The target is a helix-turn-helix domain protein from Pedobacter, and the sequence shown may be only one domain of it. Proteins with this fold commonly bind DNA. The binder is a nanobody, a single antibody domain that makes contact mainly through three loops, CDR1, CDR2 and CDR3.

Target sequence: MNDSTGKKIKMLRRQKKWAQKDMAGMLDISVPAYSKIECEITDINITRLIQVADVLGVEPCTLLPGHNGDDLLKEENKKLKEKLQYVEKEMMNLQAKLIGMYEAR

Starting nanobody: QVQLQESGGGLVQAGGSLRLSCVASGRTFSITQWVWFRQAPGKERKFVAAINDYSIKYAESVKGRFTISRDNAKNTVHLQMNSLKPEDTAVYYCHSQDRRTLENYWGKGTQVTVSS

Folding the sequences together gives this model.
Amino acid sequence: MNDSTGKKIKMLRRQKKWAQKDMAGMLDISVPAYSKIECEITDINITRLIQVADVLGVEPCTLLPGHNGDDLLKEENKKLKEKLQYVEKEMMNLQAKLIGMYEAR
Amino acid sequence: QVQLQESGGGLVQAGGSLRLSCVASGRTFSITQWVWFRQAPGKERKFVAAINDYSIKYAESVKGRFTISRDNAKNTVHLQMNSLKPEDTAVYYCHSQDRRTLENYWGKGTQVTVSS
Repeated sequence: MNDSTGKKIKMLRRQKKWAQKDMAGMLDISVPAYSKIECEITDINITRLIQVADVLGVEPCTLLPGHNGDDLLKEENKKLKEKLQYVEKEMMNLQAKLIGMYEAR
Repeated sequence: QVQLQESGGGLVQAGGSLRLSCVASGRTFSITQWVWFRQAPGKERKFVAAINDYSIKYAESVKGRFTISRDNAKNTVHLQMNSLKPEDTAVYYCHSQDRRTLENYWGKGTQVTVSS
């Protein structure tokens, strides 16, 4: 998926459950100025891009259009979460079987 | 499951100091980003201070009075709050991100009350 820089920034902010005002506060800019960054009204300069990436906890390159390194990490994270959920489900199933065997005695 | 637990809150007189801590427990890999927020009753949550591998940032209202620090080996962040004012009264929340998993965590908060 080839999201724009502003869309990537918005997605990452929303994953953190942060409001635009939280981002604006950490960047020391106004909320309207931050909103323009997410809406891509003007090109973001390199200095600002680095500051935004720092606040979001990602490498600046992941915010560039066409970069898919973040997608690889998301896919790996998804696979690990699915594996964890599977193991937890199997553990719950085994526990239920043990309880059922005990109660049937 | 990762859990964040804040501690160190309480009641203090204006001009006093408190030190908050937040500890991450559970299956963590690389927690390097920490943020403190605060929320007064009936008001919106506000940014207070942040620390990561590259920088430390403070809200203007707390600069010079608050100091954020961390101990990555113990998965702990601290907020030293000096020269406290009644307007610092709020529930303080910590937030962290694990850089490897990209998961984000929130604590339940600790109350800080500053009396005049």

Everything below, structures and outcomes alike, is computed from modelled complexes; nothing has been measured. Residues are numbered sequentially along each chain, not by an antibody scheme.

The site on the target combines helix residues (Gln15, Lys16, Lys21, Asp22, Gly25, Met26, Asp54, Val55, Leu56) with loop residues (Lys17, Trp18, Gly57, Val58, Glu59). It offers an exposed aromatic ring, Trp18, with positive charge beside it at Lys16 and negative charge at Asp22, Asp54 and Glu59. The starting nanobody is the first reference, and a variant replaces it only when predicted to bind better.

The first trial makes two replacements in the binder's CDR3, H95M + T101L. In the reference, His95 rests against the target's Lys16 and Trp18, while the backbone of Thr101 hydrogen-bonds to Asn77. How does H95M + T101L look for binding?

Prediction: Poor; binding deteriorates sharply. The reference stands. The variant's modelled pose is too uncertain for its contacts to be read. Methionine lacks histidine's polar, aromatic ring, which may matter beside Trp18, but the pair alone cannot say which replacement does the harm.

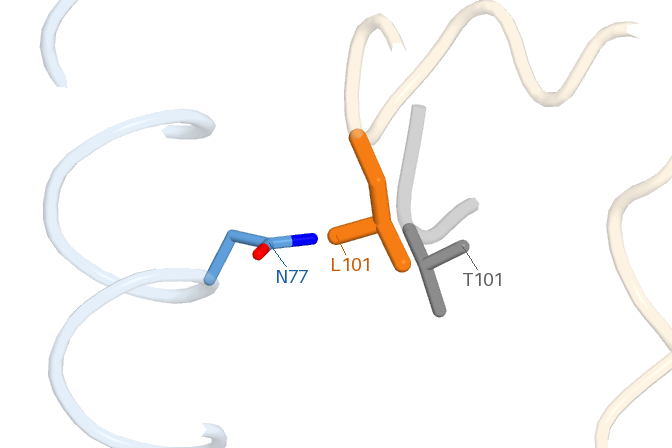
Close-up of T101L, laid onto the earlier design's pose, with the target's Asn77; the old side chain is gray, the new one orange and the target's residues blue. These views use one predicted model apiece and draw its polar contacts as dashes; the text follows the consensus of the predictions, so the two can differ.

Next, T101L returns with a different partner, Y54L in CDR2. Tyr54 lies against the target's Asp54, and Thr101 again holds Asn77 through its backbone. Is the Y54L + T101L variant worse at binding the target than the reference?

Prediction: No, it is about equivalent. The reference stands. Leu54 scarcely meets Asp54, and Leu101 has no lasting contact, so both original contacts seem dispensable here. Since T101L is tolerated in this pair, suspicion for the previous result shifts towards H95M.

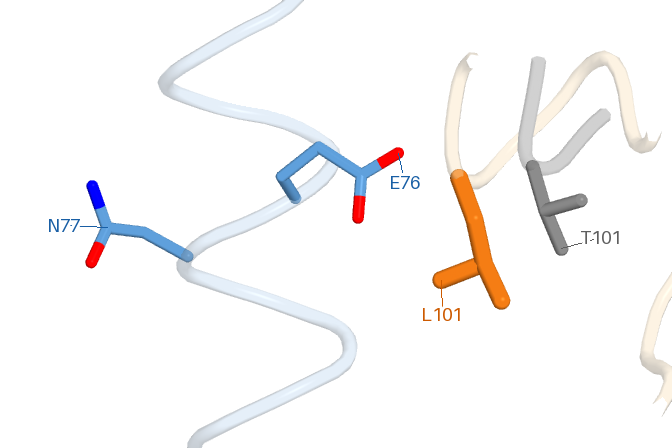
Close-up of T101L with the target's Glu76 and Asn77.

The next trial stays in CDR3 with Q97Y + N104D. Gln97 only grazes the target's Lys16, Leu56 and Gly57; Asn104 hydrogen-bonds to Lys16 and sits against it. Good or bad for binding: Q97Y + N104D?

Prediction: Good; binding improves. Both replacements are kept, so the reference now carries Tyr97 and Asp104. Tyr97 settles on Gly57, and Asp104 forms a salt bridge with Lys16 and a hydrogen bond to Gln15. Elsewhere, the binder's Lys57 gains a salt bridge with Asp54, and Leu102 a backbone hydrogen bond to Gln15. A negative side chain opposite a lysine is a likely contributor, though the two replacements are not separated.

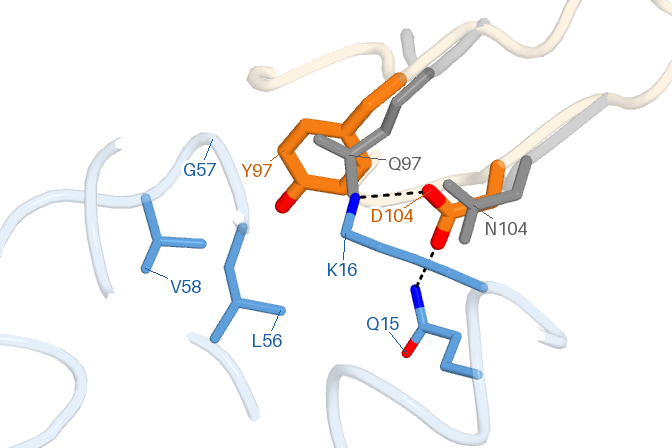
Close-up of Q97Y and N104D with the target's Gln15, Lys16, Leu56, Gly57 and Val58.

Now consider Y54P + T101R. In this reference Tyr54 only brushes the target's Asp54 and Glu59, and the backbone of Thr101 bonds to Asn77. How would you describe the impact of Y54P + T101R on binding?

Prediction: Negative, most likely. The reference stands. Pro54 has no lasting contact, and the backbone bond at position 101 moves to the target's Lys81. The binder's Lys57 also loses its salt bridge with Asp54, a plausible part of the cost, whichever replacement causes it.

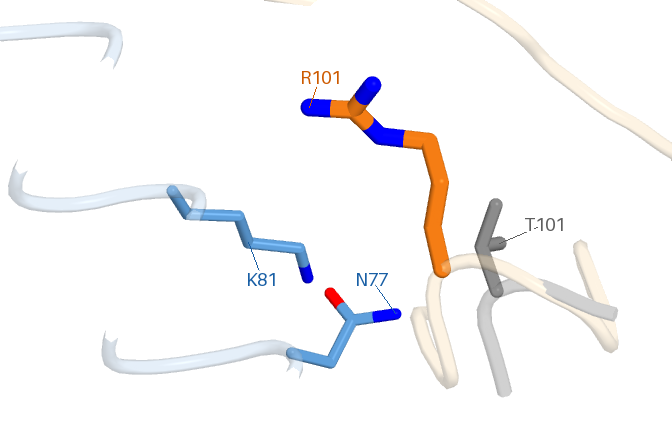
Close-up of T101R with the target's Asn77 and Lys81.

The next trial joins CDR1 and CDR2: V35L + S55E. Val35 lies against the target's Trp18, and Ser55 hydrogen-bonds to Asp54. How does V35L + S55E look for binding?

Prediction: Poor; binding deteriorates sharply. The reference stands. No reliable pose emerges, so the new contacts are unknown. Glutamate would bring a negative charge to the already negative Asp54, a likely handicap, but leucine's extra bulk against Trp18 could equally be at fault.

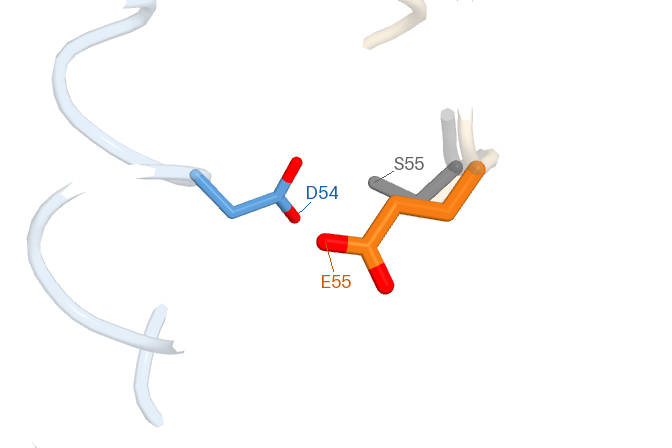
Close-up of S55E, laid onto the earlier design's pose, with the target's Asp54.

R100Y + D104N changes two CDR3 positions. Arg100 hardly meets the target's Asn77, whereas Asp104 hydrogen-bonds to Gln15 and both rests against and forms a salt bridge with Lys16. Is the R100Y + D104N variant worse at binding the target than the reference?

Prediction: Yes, it is much worse. The reference stands. Tyr100 finds no stable partner. Asn104 still touches Lys16 and bonds to the backbone of Gln15, but being uncharged it cannot keep the salt bridge, which may explain part of the loss. Contacts from Thr101 to Asn77 and from Leu102 to Asp70 and Leu73 vanish too.

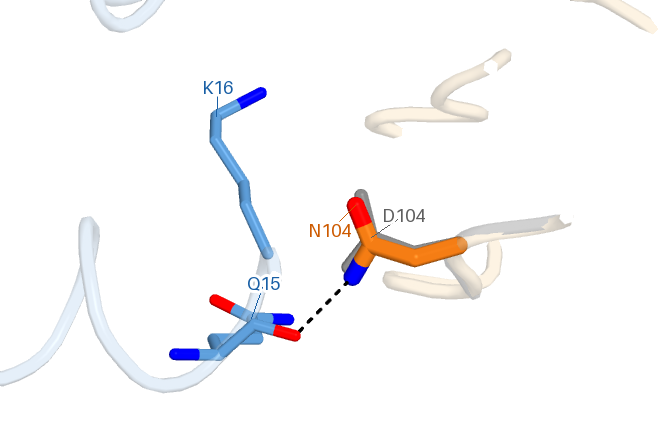
Close-up of D104N, with the old binder laid onto the new pose and the target's Gln15 and Lys16.

The following trial is K57M + T101I. Lys57, in CDR2, forms a salt bridge with the target's Asp54 and lies along Val55; Thr101 has its backbone bond to Asn77. Good or bad for binding: K57M + T101I?

Prediction: Bad; binding drops sharply. The reference stands. Met57 keeps the contact with Val55 but, having no charge, loses the salt bridge. Ile101 makes no lasting contact. The lost charge is the likelier cause, because losing the Asn77 bond was tolerated in the earlier Y54L pair.

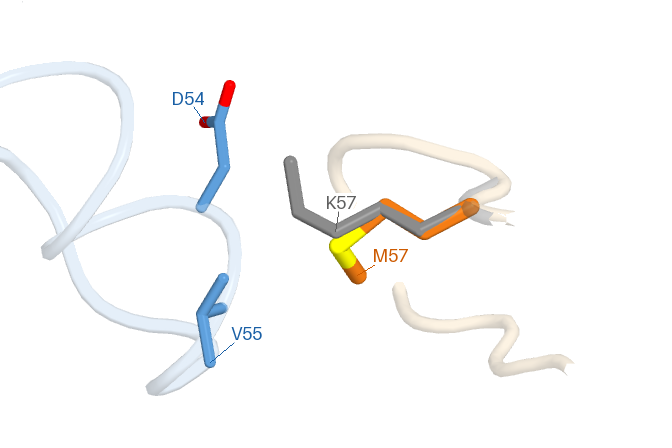
Close-up of K57M, with the old binder laid onto the new pose and the target's Asp54 and Val55.

Y97D + R99Q returns to CDR3. Tyr97 sits on the target's Gly57, and Arg99 forms a salt bridge with Asp70. How would you describe the impact of Y97D + R99Q on binding?

Prediction: Strongly negative, most likely. The reference stands. The pose cannot be trusted, so contacts are not readable. Glutamine has no charge with which to replace arginine's salt bridge, one probable weakness, while aspartate also removes the aromatic ring at 97. The trial does not separate them.

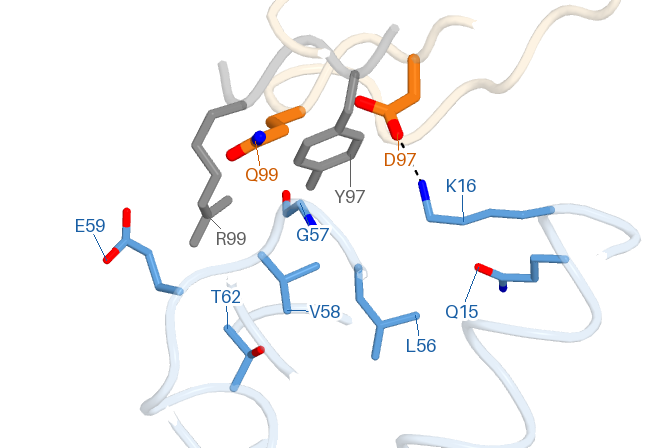
Close-up of Y97D and R99Q with the target's Gln15, Lys16, Leu56, Gly57, Val58, Glu59 and Thr62.

In CDR2, the next trial is N52V + K57R. Asn52 hydrogen-bonds to both the side chain and the backbone of the target's Asp54; Lys57 forms a salt bridge with Asp54 and touches Val55. How does N52V + K57R look for binding?

Prediction: Unremarkable, with binding about unchanged. The reference stands. Val52 merely rests against Asp54, its hydrogen bonds gone. Arg57 keeps the salt bridge and adds contacts with Met26, including a hydrogen bond to its backbone. Preserving the positive charge probably helps to offset what Asn52 gives up.

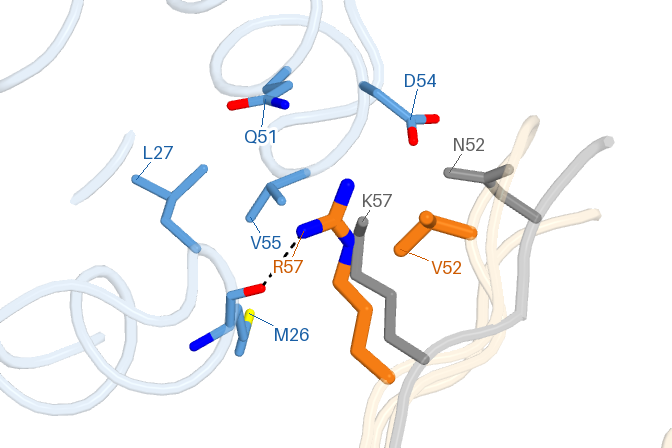
Close-up of N52V and K57R with the target's Met26, Leu27, Gln51, Asp54 and Val55.

H95W + T101H revisits two CDR3 positions. His95 still lies against the target's Lys16 and Trp18, and Thr101 still bonds to Asn77 through its backbone. Is the H95W + T101H variant worse at binding the target than the reference?

Prediction: Yes, it is much worse. The reference stands, and again no dependable pose is available. Tryptophan preserves aromaticity but is much larger than histidine, so lack of room is a reasonable suspicion; T101H remains a possible contributor.

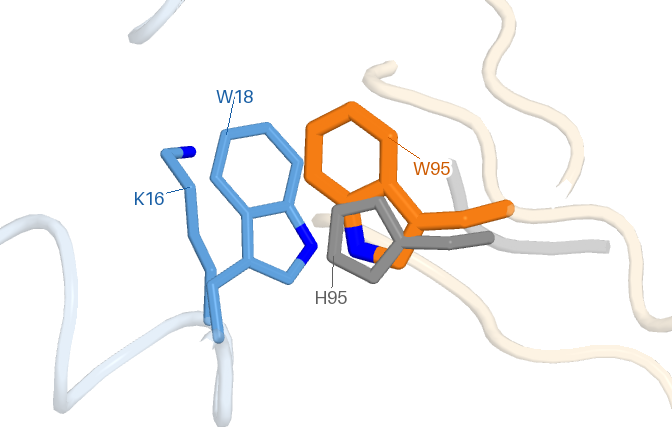
Close-up of H95W with the target's Lys16 and Trp18.

The next trial spans CDR2 and CDR3: D53E + L102Q. Asp53 has no lasting contact with the target. Leu102 bonds to Gln15 through its backbone and rests against Asp70, Leu73 and Lys74. Good or bad for binding: D53E + L102Q?

Prediction: Good; binding improves. Both replacements are kept, and the reference now has Glu53 and Gln102. The backbone of Glu53 bonds to Asp54, while Gln102 keeps only its backbone bond to Gln15. The binder's Gln33 now reaches Trp18 and Phe47 reaches Asp22, but Arg45 loses its salt bridge with Asp22 and Asn52 its hydrogen bonds to Asp54. With gains and losses so mixed, the contacts do not clearly explain the improvement.

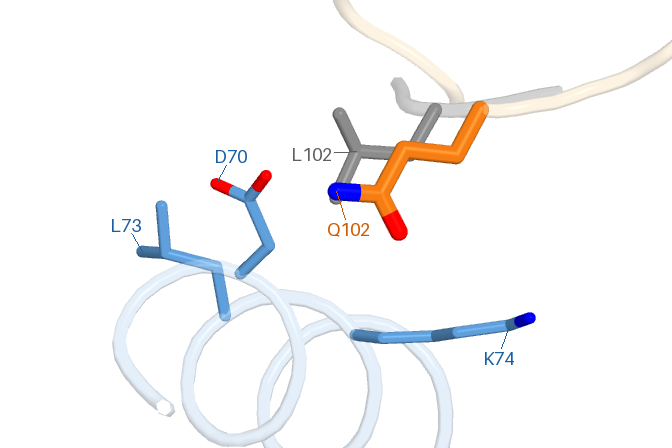
Close-up of L102Q with the target's Asp70, Leu73 and Lys74.

S55G + Y97F trims two side chains. Ser55 bonds to the target's Asp54 through both its backbone and its side chain; Tyr97 rests on Gly57 and Val58. How would you describe the impact of S55G + Y97F on binding?

Prediction: Strongly negative, most likely. The reference stands. Gly55 has no lasting contact, and Phe97 keeps Gly57 but not Val58. Gln33 loses Lys16 and Trp18, although Arg45 and Asn52 regain polar contacts with Asp22 and Asp54. Glycine has no side chain to hydrogen-bond, a likely cost, but phenylalanine's missing hydroxyl may matter as well.

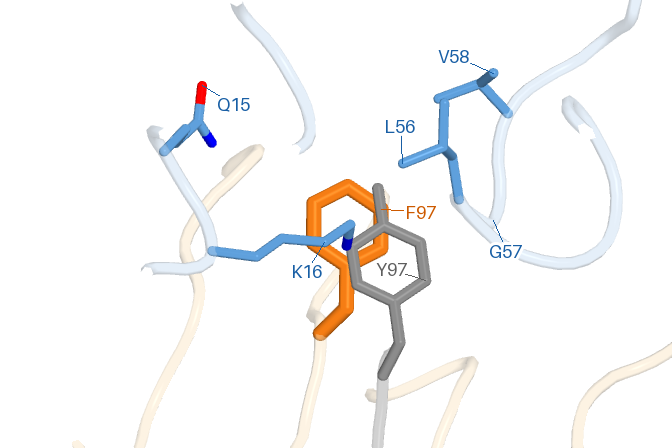
Close-up of Y97F with the target's Gln15, Lys16, Leu56, Gly57 and Val58.

Y54A + S55T alters neighbours in CDR2. Tyr54 lies against the target's Asp54 and bonds to it through its backbone; Ser55 makes its two bonds to the same residue. How does Y54A + S55T look for binding?

Prediction: Poor; binding deteriorates. The reference stands. Ala54 scarcely reaches Asp54, and Thr55 keeps the side-chain bond but not the backbone one. A regained salt bridge between Arg45 and Asp22 does not make up for this. Alanine's small size probably leaves Asp54 less well covered.

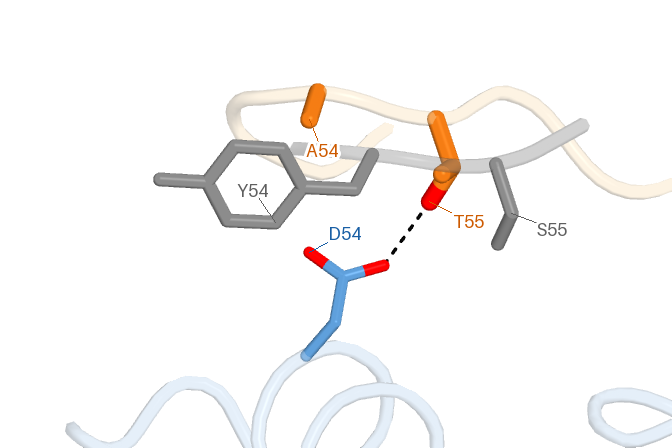
Close-up of Y54A and S55T with the target's Asp54.

V35M + R99K keeps the general character of both residues. Val35 rests against the target's Trp18; Arg99 forms a salt bridge with Glu59, touches Val58 and hydrogen-bonds to the backbone of Gly57. Is the V35M + R99K variant worse at binding the target than the reference?

Prediction: Yes, it is much worse. The reference stands, with no trustworthy pose to inspect. Lysine retains the positive charge, so loss of charge cannot be the explanation. Methionine's greater length beside Trp18 is one candidate.

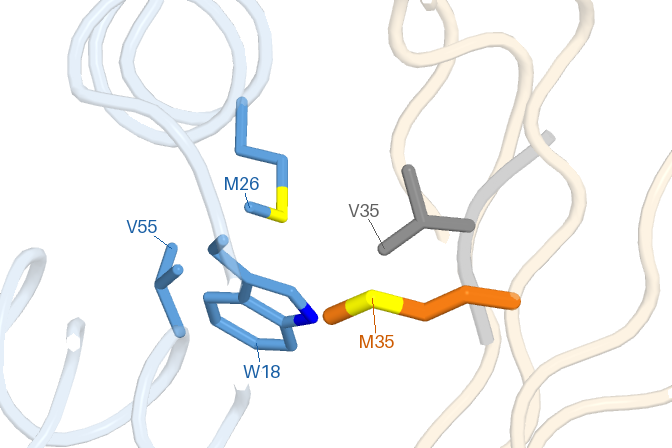
Close-up of V35M with the target's Trp18, Met26 and Val55.

T32A + Y97P pairs CDR1 with CDR3. Thr32 hydrogen-bonds to the backbone of the target's Gly57, and Tyr97 covers Gly57 and Val58. Good or bad for binding: T32A + Y97P?

Prediction: Bad; binding drops sharply. The reference stands. The pose is too doubtful to show new contacts. Proline lacks the aromatic ring that covers Gly57 and Val58, a likely loss, though alanine also removes a hydrogen-bonding group.

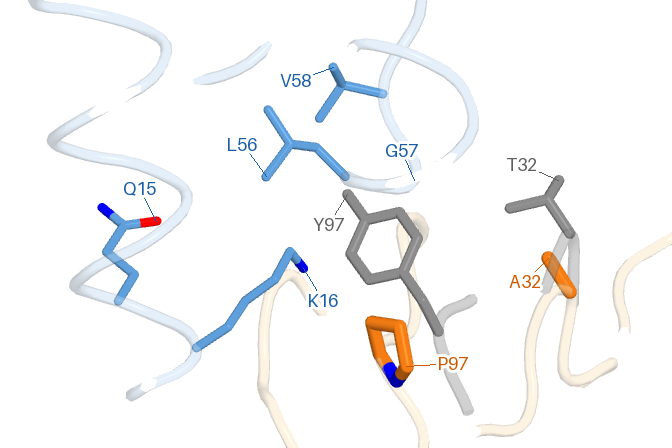
Close-up of T32A and Y97P with the target's Gln15, Lys16, Leu56, Gly57 and Val58.

V35D + Y54E introduces two acids. Val35 sits against the target's Trp18, while Tyr54 rests on Asp54 and bonds to it through its backbone. How would you describe the impact of V35D + Y54E on binding?

Prediction: Strongly negative, most likely. The reference stands, and the new contacts cannot be read with confidence. A charged aspartate is a poor substitute for a greasy valine against an aromatic ring, which may account for much of the damage; Y54E is not yet excluded.

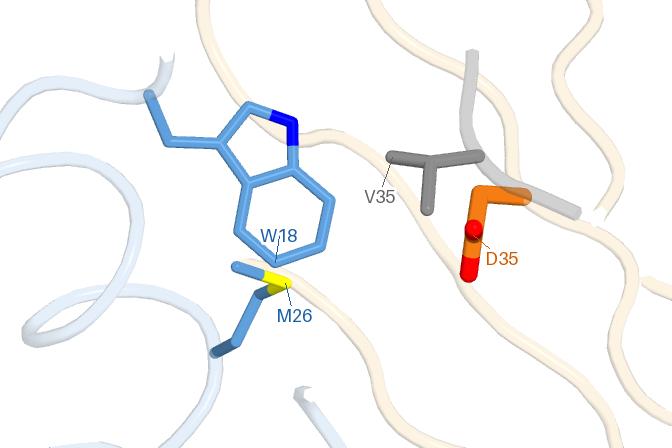
Close-up of V35D with the target's Trp18 and Met26.

V35T + K57Y follows. Val35 has the same contact with the target's Trp18, and Lys57 now lies against Met26. How does V35T + K57Y look for binding?

Prediction: Poor; binding deteriorates sharply. The reference stands, and the pose is again unreliable. Threonine is close to valine in size but more polar, which may weaken the contact with Trp18. Tyrosine also removes the positive charge at 57, so the blame stays shared.

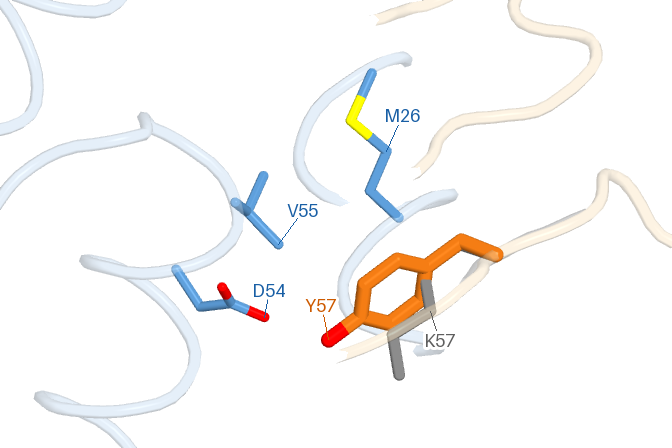
Close-up of K57Y, laid onto the earlier design's pose, with the target's Met26, Asp54 and Val55.

T32K + Y54E gives Y54E a new partner. Thr32 hydrogen-bonds to the backbone of the target's Gly57; Tyr54 has its contact and backbone bond with Asp54. Is the T32K + Y54E variant worse at binding the target than the reference?

Prediction: No, it is about equivalent. The reference stands. Lys32 loses the bond to Gly57, but Glu54 keeps both contacts with Asp54, and the binder's Glu44 gains a salt bridge with Lys21. That new charge pair may offset the loss. Because Y54E is tolerated here, V35D becomes the likelier culprit in its earlier pairing.

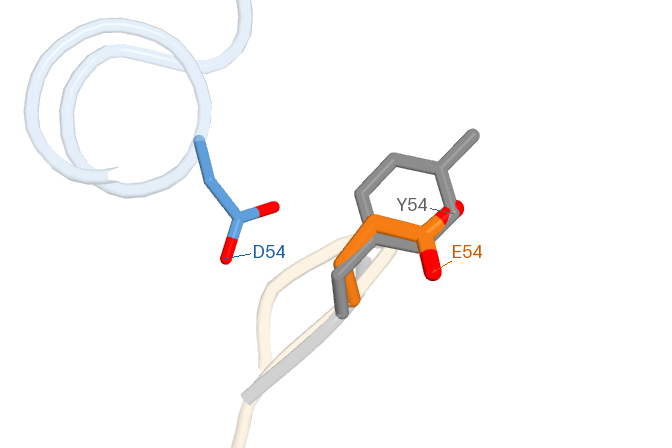
Close-up of Y54E with the target's Asp54.

The best design is therefore the starting nanobody with Q97Y + N104D + D53E + L102Q, and it is predicted to bind far better than the start.

Final nanobody: QVQLQESGGGLVQAGGSLRLSCVASGRTFSITQWVWFRQAPGKERKFVAAINEYSIKYAESVKGRFTISRDNAKNTVHLQMNSLKPEDTAVYYCHSYDRRTQEDYWGKGTQVTVSS

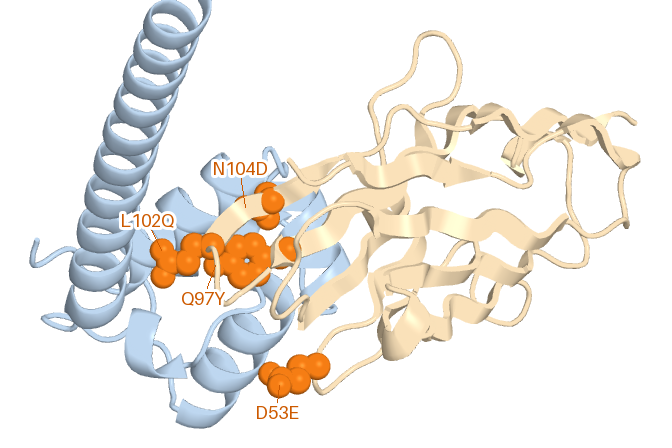
The whole final complex, with the target pale blue, the binder pale orange and the side chains that differ from the start shown as orange spheres.

What does this target want from a binder? The predictions favor a compact, greasy valine at 35 against Trp18: leucine, methionine, aspartate and threonine all accompany sharp losses, though always with a partner. They favor histidine at 95, beside Lys16 and Trp18, over methionine or tryptophan. Phe37 and Trp106 also lie against Trp18 but are never varied.

At 97, tyrosine over Gly57 and Val58 is favored, with aspartate, phenylalanine and proline all in failing pairs. At 104, a negative side chain suits Lys16. Arginine at 99 is best left alone, since both glutamine and lysine appear in much weaker variants. Near Asp54, a small hydrogen-bonding serine at 55 and a positive side chain at 57 look safest; arginine is tolerated at 57, while methionine and tyrosine appear in sharp losses.

Other places are more forgiving. Position 54 accepts leucine or glutamate in some pairs, but proline and alanine accompany losses. Position 101 can lose its bond to Asn77 without evident cost. Glu53 and Gln102 are worth keeping together, as their separate effects are unknown. Above all, avoid bulk or charge against Trp18, and avoid removing the charges that face Lys16 and Glu59.